# A nanobody against the fritz homolog

The surface this nanobody covers is made of several helices and an adjoining loop, where charged side chains lie among small and hydrophobic ones. It belongs to the WD repeat-containing and planar cell polarity effector protein fritz homolog from Euteleosteomorpha, and the sequence may represent just one domain.

Target: ALSGGQLGPGELLQQRLRCGQVDQALGILGAMEWSTMGTECYRALTSVTDYLLRLELDQTREAQLEAALGVFYVPPRPLSDSVVLEYRGPISKYARRFFHHLLRHQRFEKAFLLAVDIGARDLFMV

Starting nanobody: QVQLVESGGGLVQAEGSLRLSCLVSGDISSFAILGWYRQAPGKQREFVARIIGETSTSYADSVRGRFTISKDNSKKTLYLQMGSLQPEDTAVYYCRLGLGGGYWGQGTQVTVSS

In silico complex, binder last:
């Protein structure tokens, strides 16, 4: 296939994921522009996080999940209010899955910090 | 429990240099996102620099080319090398780990005299 000739960043990211090249996929995700490609950024972020959450958690995948979610939660430039309002809810579902994976692997301190980071006070009642 | 100790701030003349350190109690390698922020008097806290993973760095436009973020996993320390300092760089500097939503240390004061 002539992937480099016709692919946008979202399609290239999916190709990297299919090859297991998560760090390269994260690089593409970090370079995508939310203001013009919000839907594609959302799909890319959820694809990377879903891919990782289907695998057994280890230190590497934990860091990769954090990096992926960081694109939304700690962007180097503020996201617009409309982008945050539209995507915060759906993205939080993936952050909550990450939280539960951390608990299952007895990563309690990191799980607590994650819950604080995403403002999900209900997770402290577990 | 993860704790952060910022250090290295001080008074320096314009065009001078400082190196800030953030010593982390705990395993720094378990956090993919490490960063520095600053807050000047009367202003909101702003992003300065971030390192993602081992080599991916980003900087605020106002510091690009003058500041360098780095880390040393074996020393559990995050660094900010600041060069060509200007009075507008005067602020309290904070380090952060992970997504960092609720935890801020006391920071380290950097004052640049003209």
């Amino acid at each position: 296939a002539l992937s480099g000739g016709q692919l946008g960043p979202g399609e290239l990211l999916q190709q990297r994921l299919r090859c297991g090249q998560v760090d390269q996929a994260l690089g593409i995700l970090g370079a995508m522009e939310w203001s013009t490609m919000g839907t594609e950024c959302y799909r890319a972020l959820t694809s990377v996080t879903d891919y990782l959450l289907r695998l057994e958690l280890d230190q590497t995948r934990e860091a990769q999940l954090e990096a992926a979610l960081g694109v939304f939660y700690v962007p180097p430039r503020p996201l617009s209010d409309s982008v945050v309002l539209e995507y915060r809810g759906p993205i939080s579902k993936y952050a909550r899955r990450f939280f539960h994976h951390l608990l299952r692997h007895q990563r309690f301190e990191k799980a607590f910090l994650l819950a604080v980071d995403i403002g999900a006070r209900d997770l402290f009642m577990v | 429990q993860v704790q952060l100790v910022e250090s290295g701030g001080g008074l320096v003349q314009a065009e001078g240099s400082l190196r800030l350190s953030c010593l982390v109690s705990g395993d720094i390698s378990s956090f993919a996102i490490l960063g520095w922020y600053r807050q000047a008097p009367g202003k909101q806290r702003e992003f300065v620099a971030r390192i993602i993973g081992e080599t991916s760095t980003s900087y605020a436009d106002s510091v690009r080319g003058r500041f360098t973020i780095s880390k040393d996993n074996s020393k559990k320390t995050l660094y900010l090398q600041m060069g060509s300092l200007q009075p507008e760089d005067t602020a309290v500097y904070y380090c952060r780990l992970g997504l960092g939503g609720g935890y801020w240390g006391q920071g380290t004061q950097v004052t640049v005299s003209s």

All structures and effects on binding described here come from modeling and have not been tested experimentally. Numbering runs sequentially along each chain and follows no antibody scheme. Each trial mutates the best design so far and is compared with it, and mutations are carried forward only when they improve on it.

At the start, binder CDR1 lies against target A63, E66, A67 and K110, CDR2 reaches target V74, and CDR3 hydrogen-bonds to target D117. Framework residue F47 rests on target P76.

## F31M/I33V/G102Y

What follows from changing two CDR1 side chains and adding a tyrosine to CDR3?

Prediction: The variant ranks far worse. Binder F31 had covered target K110 and L113, I33 had touched target E66, A67 and V74, and G102 had grazed target V116 and D117. The variant cannot be placed reliably, so no single mutation can be blamed.

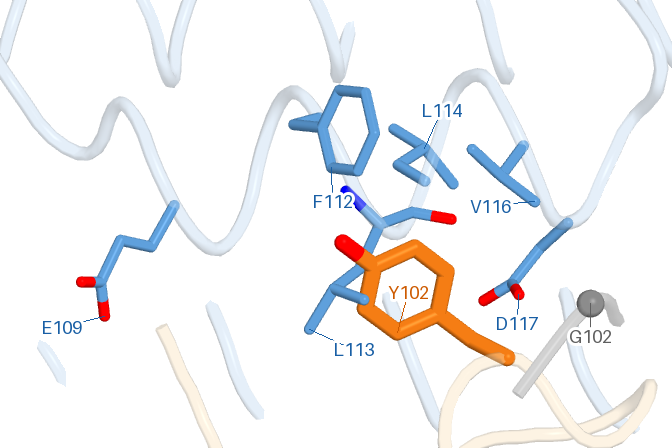
G102Y near target L113, V116 and D117, laid onto the earlier pose, with the old side chain gray, the new one orange and target residues blue. In every panel, a dashed line is a polar contact in that particular model; some don't hold up in repeat predictions, and the text doesn't count them.

## F31V/R50K/G101S

How do valine in CDR1, lysine in CDR2 and serine in CDR3 fare together?

Prediction: They underperform in silico, leaving the pose uncertain. Valine offers less surface than F31 did to target K110 and L113, and the shorter lysine might miss R50's hydrogen bond to the backbone of target V74. Serine also restricts the backbone where G101 bonded to target D117.

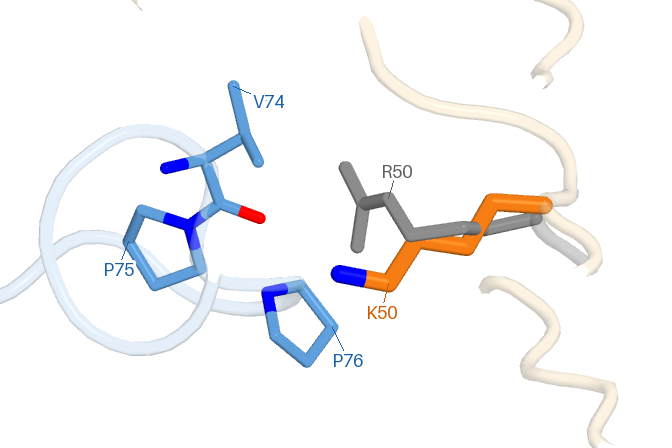
R50K beside target V74, P75 and P76, overlaid on the earlier pose.

## L99I/G101E/G102Y

What happens when three CDR3 positions change at once?

Prediction: Predicted affinity is much lower, and no dependable pose emerges. Binder L99 had nestled against target E66, L69, Y73 and D117. Glutamate at 101 may be repelled by target D117, though its effect is not isolated.

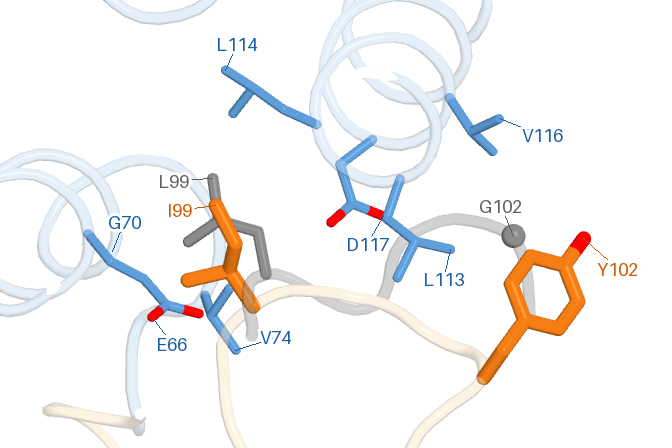
L99I/G102Y with target E66, V74, L113 and D117.

## T57L

Does a leucine at this CDR2 position matter?

Prediction: The design is far inferior by the score, and its placement becomes unreliable. Binder T57 had no persistent contact with the target, so the contacts do not explain this.

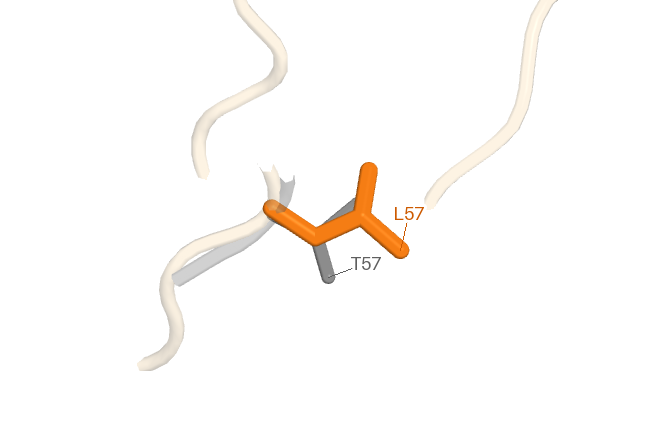
T57L overlaid on the earlier pose, with no target residue near enough to draw.

## A32K/L99Q/G101R

How does the interface take two positive charges and a glutamine?

Prediction: A much weaker binder is expected. Binder A32 had sat against target A63 and E66, while L99 and G101 bonded to target D117. Although the new charges might seem to suit these acids, no trustworthy pose results. Added bulk or the loss of leucine's hydrophobic surface could be responsible.

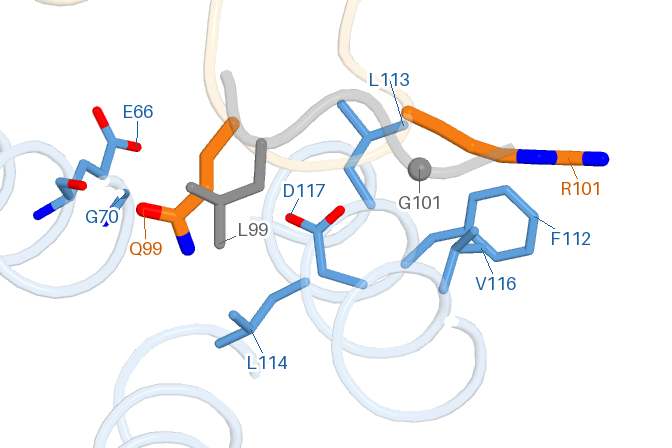
L99Q/G101R near target E66, L113 and D117.

## A32Y/I33L/G100S

What do tyrosine and leucine in CDR1 do alongside serine in CDR3?

Prediction: The combination outperforms the starting design in silico and is carried forward. Where alanine touched target A63 and E66, Y32 hydrogen-bonds to target D23 and lies against target L26, A63 and Q64. A ring tipped with a hydroxyl plausibly suits this partly hydrophobic, partly polar patch. Binder L33 meets target A67 and G70, and S100 keeps the backbone bond to target D117.

The pose shifts too. Binder D27 gains a salt bridge to target R107, though it also nears the like charge of target E109, and binder S29 bonds to target E62. The hydrogen bonds to target K110 and V74 are lost.

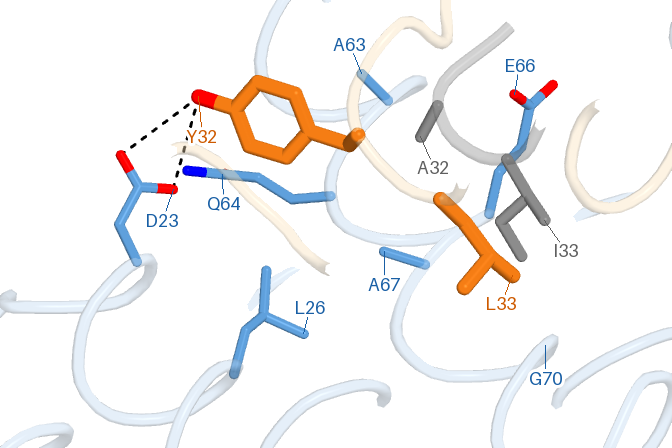
A32Y/I33L among target D23, L26, A63, Q64 and A67.

## I28V/S29F/S30D

What comes of replacing three consecutive CDR1 residues?

Prediction: This version ranks far worse. Binder S29 and S30 had hydrogen-bonded to target E62 and E66. F29 now leans on target Q59 and R107, D30 brings its negative charge close to target E66, and V28 makes no lasting contact. The salt bridge to target R107 also disappears, so lost polar contacts and repulsion are plausible causes.

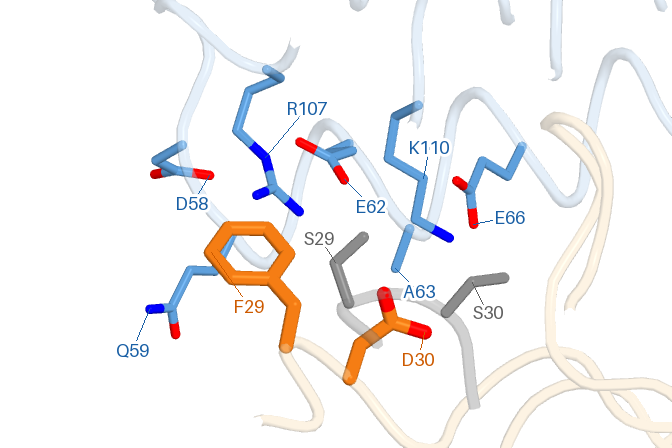
S29F/S30D near target Q59, E62, E66 and R107.

## S29F/S30D/G101P

And if the same two serine replacements come with a proline in CDR3?

Prediction: Predicted affinity falls sharply, and the pose is unresolved. Besides the loss of the hydroxyls at the positions that bonded to target E62 and E66, proline lacks the backbone NH that G101 could offer to target D117.

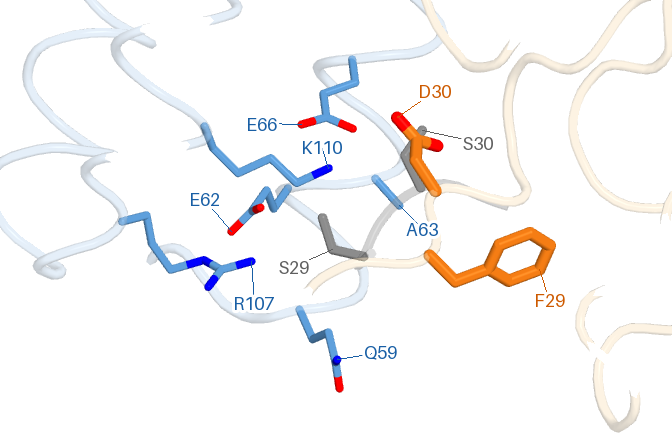
S29F/S30D near target E62 and E66, overlaid on the earlier pose.

## L33K/S100T/G101R

How do lysine in CDR1 and two larger CDR3 residues compare?

Prediction: They underperform badly in silico, with no reliable placement. Lysine puts a charge where L33 met the nonpolar target A67 and G70. Threonine and arginine may also crowd the turn that bonded to target D117.

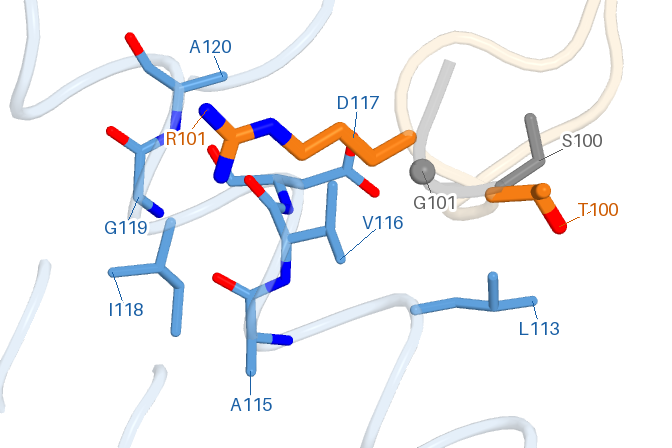
S100T/G101R near target V116 and D117, overlaid on the earlier pose.

## G53A/S56G/T57L

What is the effect of three changes within CDR2?

Prediction: The variant is superior by the score and becomes the best design so far. A53 touches target D23 and L26, where glycine had no stable contact. G56 gives up serine's hydrogen bond to the backbone of target G27, and L57 has no steady partner.

Elsewhere, binder R50 regains its bond to target V74, S58 meets target P76, and D61 forms a salt bridge with target R77, while the links to target R107 and E62 go. T57L did badly alone in the starting design, so its effect seems to depend on context.

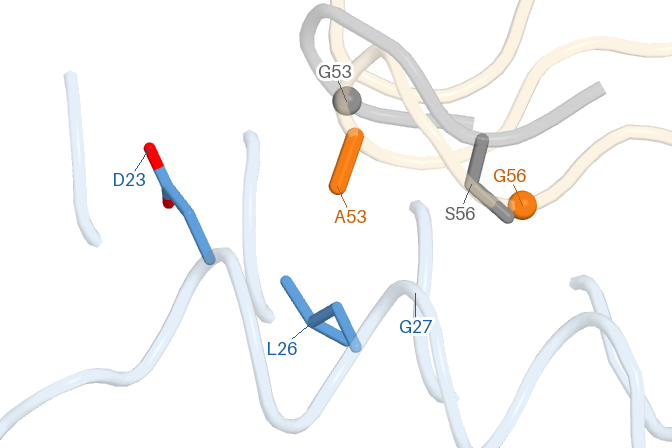
G53A/S56G beside target D23, L26 and G27.

## S58A

What does removing one CDR2 hydroxyl do?

Prediction: A stronger binder is expected, and A58 is kept. Both serine and alanine touch target P76, but a methyl group probably suits the nonpolar proline ring better. Binder R50 also moves from target V74 and P76 toward target G30.

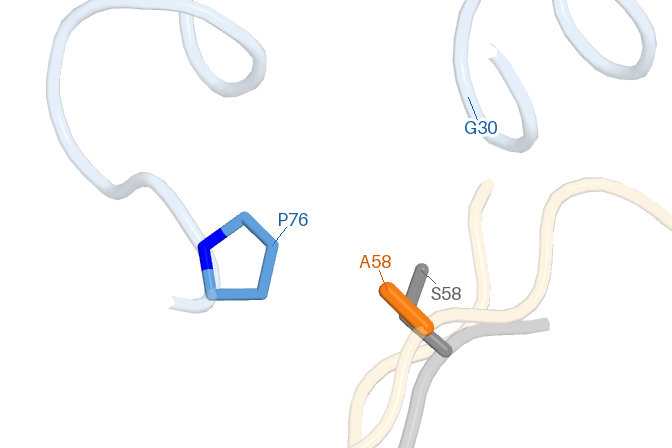
S58A with target G30 and P76.

## L57K

Does a charge at this CDR2 position make a difference?

Prediction: The ranking is essentially unchanged, so leucine stays. It only brushes target G30 and A31, and lysine only brushes target G30, which suggests that this side chain contributes little here.

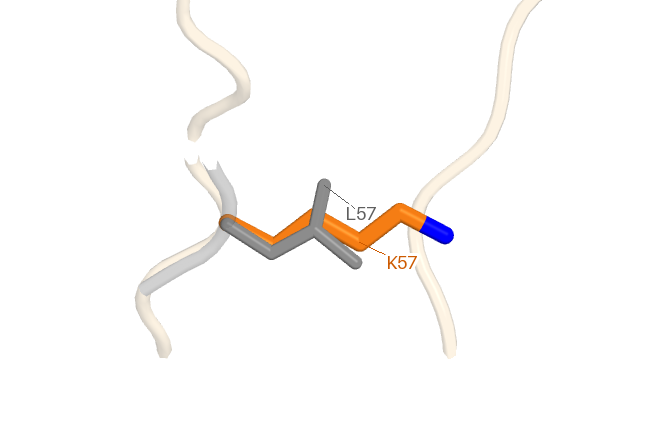
L57K, with no target residue close enough to be shown.

## A53Y/G56Y/G98H

What happens when three small residues become aromatic?

Prediction: The design ranks much worse and cannot be positioned with confidence. Binder A53 had touched target L26, G56 had skimmed target G27, G30 and A31, and G98 had grazed target E66. There may be too little room for rings.

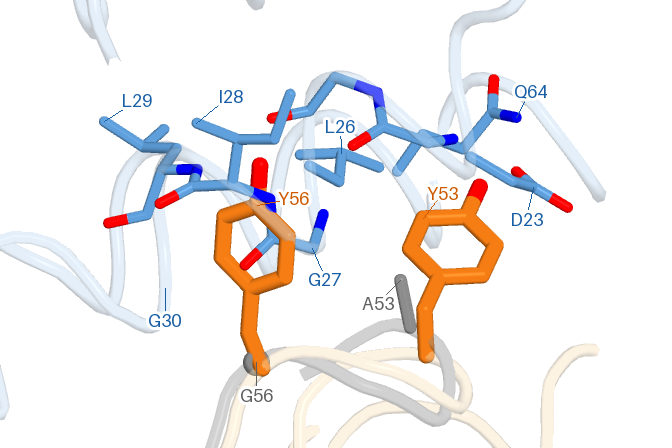
A53Y/G56Y near target L26, G27 and G30, overlaid on the earlier pose.

## L99V

How does a shorter hydrophobic residue fare in CDR3?

Prediction: Predicted affinity is far lower. Valine touches the same target residues as leucine, E66, V74 and D117, so those contacts alone do not explain the drop. Its shorter, beta-branched shape may fit less snugly, and binder R50 and A53 lose touch with target G30 and L26.

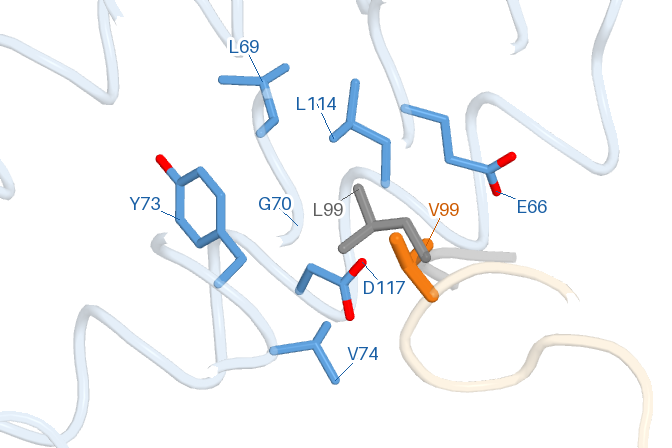
L99V among target E66, L69, Y73, V74 and D117.

## Y32A/L57T/S100G

What if three positions return to their starting residues?

Prediction: The result is greatly inferior by the score. A32 reaches only target A63, giving up tyrosine's hydrogen bond to target D23 and its contacts with target L26 and Q64. G100 retains the bond to target D117, and position 57 loses only glancing contacts. The missing tyrosine is the likeliest cause, though it is not tested alone.

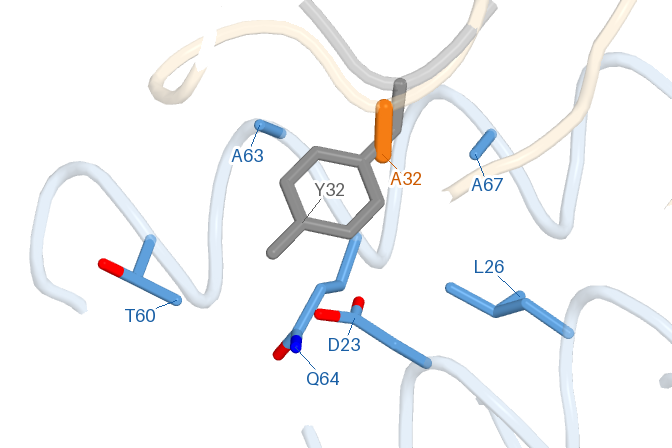
Y32A with target D23, L26, A63 and Q64.

## G56R/G98I/G101Q

How do larger side chains fare in place of three glycines?

Prediction: They underperform heavily in silico, and the pose is in doubt. Binder G56 lay by target G27, G98 lay by target E66, and G101 bonded to target D117. Crowding or lost backbone flexibility could account for the result.

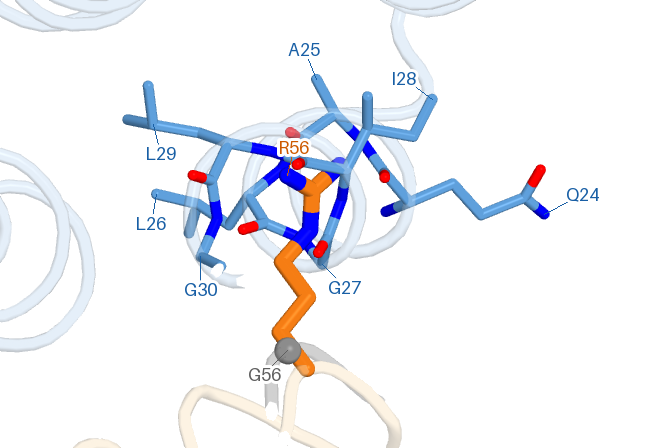
G56R near target L26, G27 and G30, overlaid on the earlier pose.

## R50T/L99K/S100R

What follows from removing a positive charge in CDR2 and adding two in CDR3?

Prediction: A far weaker binder is expected, with no convincing pose. Threonine is probably too short to make R50's hydrogen bond to the backbone of target G30. The new charges replace L99 and S100 near target E66 and D117, but again show no sign of benefiting from those acids.

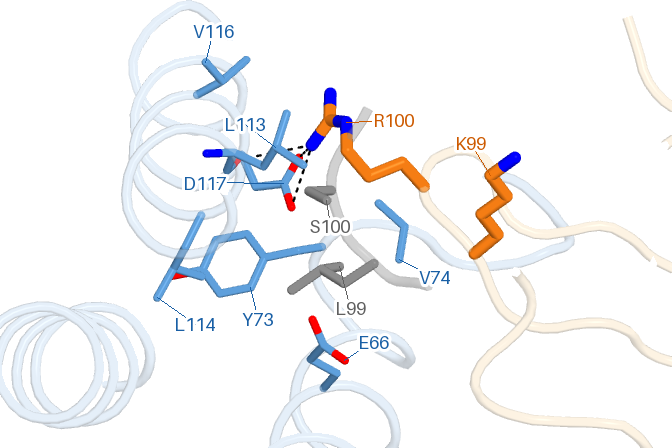
L99K/S100R near target E66, V74 and D117.

## R50I

What does a hydrophobic replacement for the CDR2 arginine do alone?

Prediction: It ranks far worse, and the placement is unreliable. Isoleucine's side chain cannot hydrogen-bond to the backbone of target G30, which suggests that arginine's reach and polar tip matter.

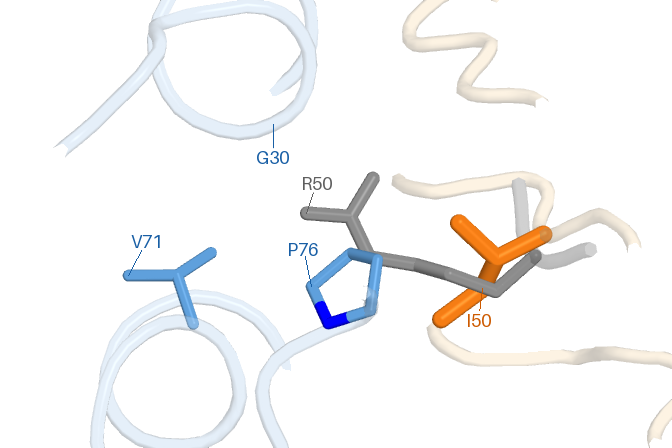
R50I with target G30, V71 and P76.

## S30D/I52L/G56S

How does an aspartate in CDR1 combine with leucine and serine in CDR2?

Prediction: Predicted affinity is higher, and all three are kept. Where serine only grazed target A63, D30 hydrogen-bonds to target Q59, a neutral partner unlike the E66 it approached earlier. L52 keeps target L26 and trades target G30 for A67, while S56 settles against target G27. Binder Q1 gains a backbone bond to target E109, and L99 loses contact with target V74. The credit cannot be divided among the mutations.

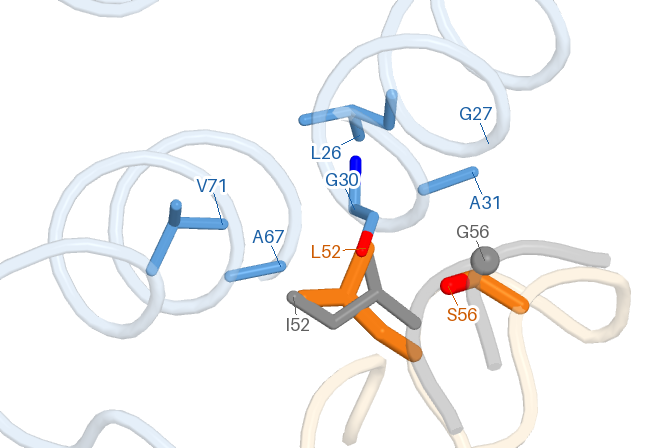
I52L/G56S near target L26, G27, G30 and A67.

## The resulting design

The best design overall carries S30D/A32Y/I33L/I52L/G53A/T57L/S58A/G100S. It ranks far better than the start, and its interface is predicted with confidence.

Final nanobody: QVQLVESGGGLVQAEGSLRLSCLVSGDISDFYLLGWYRQAPGKQREFVARILAETSLAYADSVRGRFTISKDNSKKTLYLQMGSLQPEDTAVYYCRLGLSGGYWGQGTQVTVSS

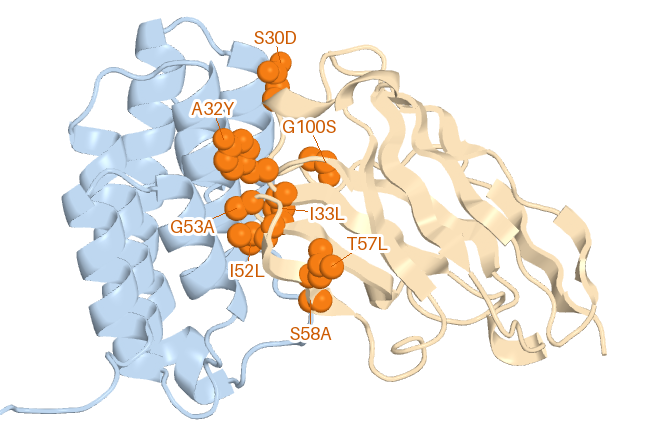
The whole final complex, with the target pale blue, the binder pale orange and side chains that differ from the start as orange spheres.

## What this target wants from a binder

The predictions favor tyrosine at binder position 32, spanning target D23, L26, A63 and Q64, with leucines at 33 and 52 and alanine at 53 covering target L26 and A67. Near target P76 they favor alanine at 58 and a retained arginine at 50, which bonds to the backbone of target G30. Binder F47 also rests on that proline.

In CDR3 they favor leucine at 99, followed by small residues whose backbone bonds to target D117. Binder R96 and D61 form modeled salt bridges with target D117 and R77, although neither position is varied.

The patterns to avoid are valine at 99, isoleucine at 50 and, on evidence from combined mutations only, bulky residues at 53, 56, 98 and 100 to 102. Adding positive charge near the target's acids is not favored in any combination tried. Aspartate at 30 appears acceptable when it faces target Q59 and stays clear of target E66.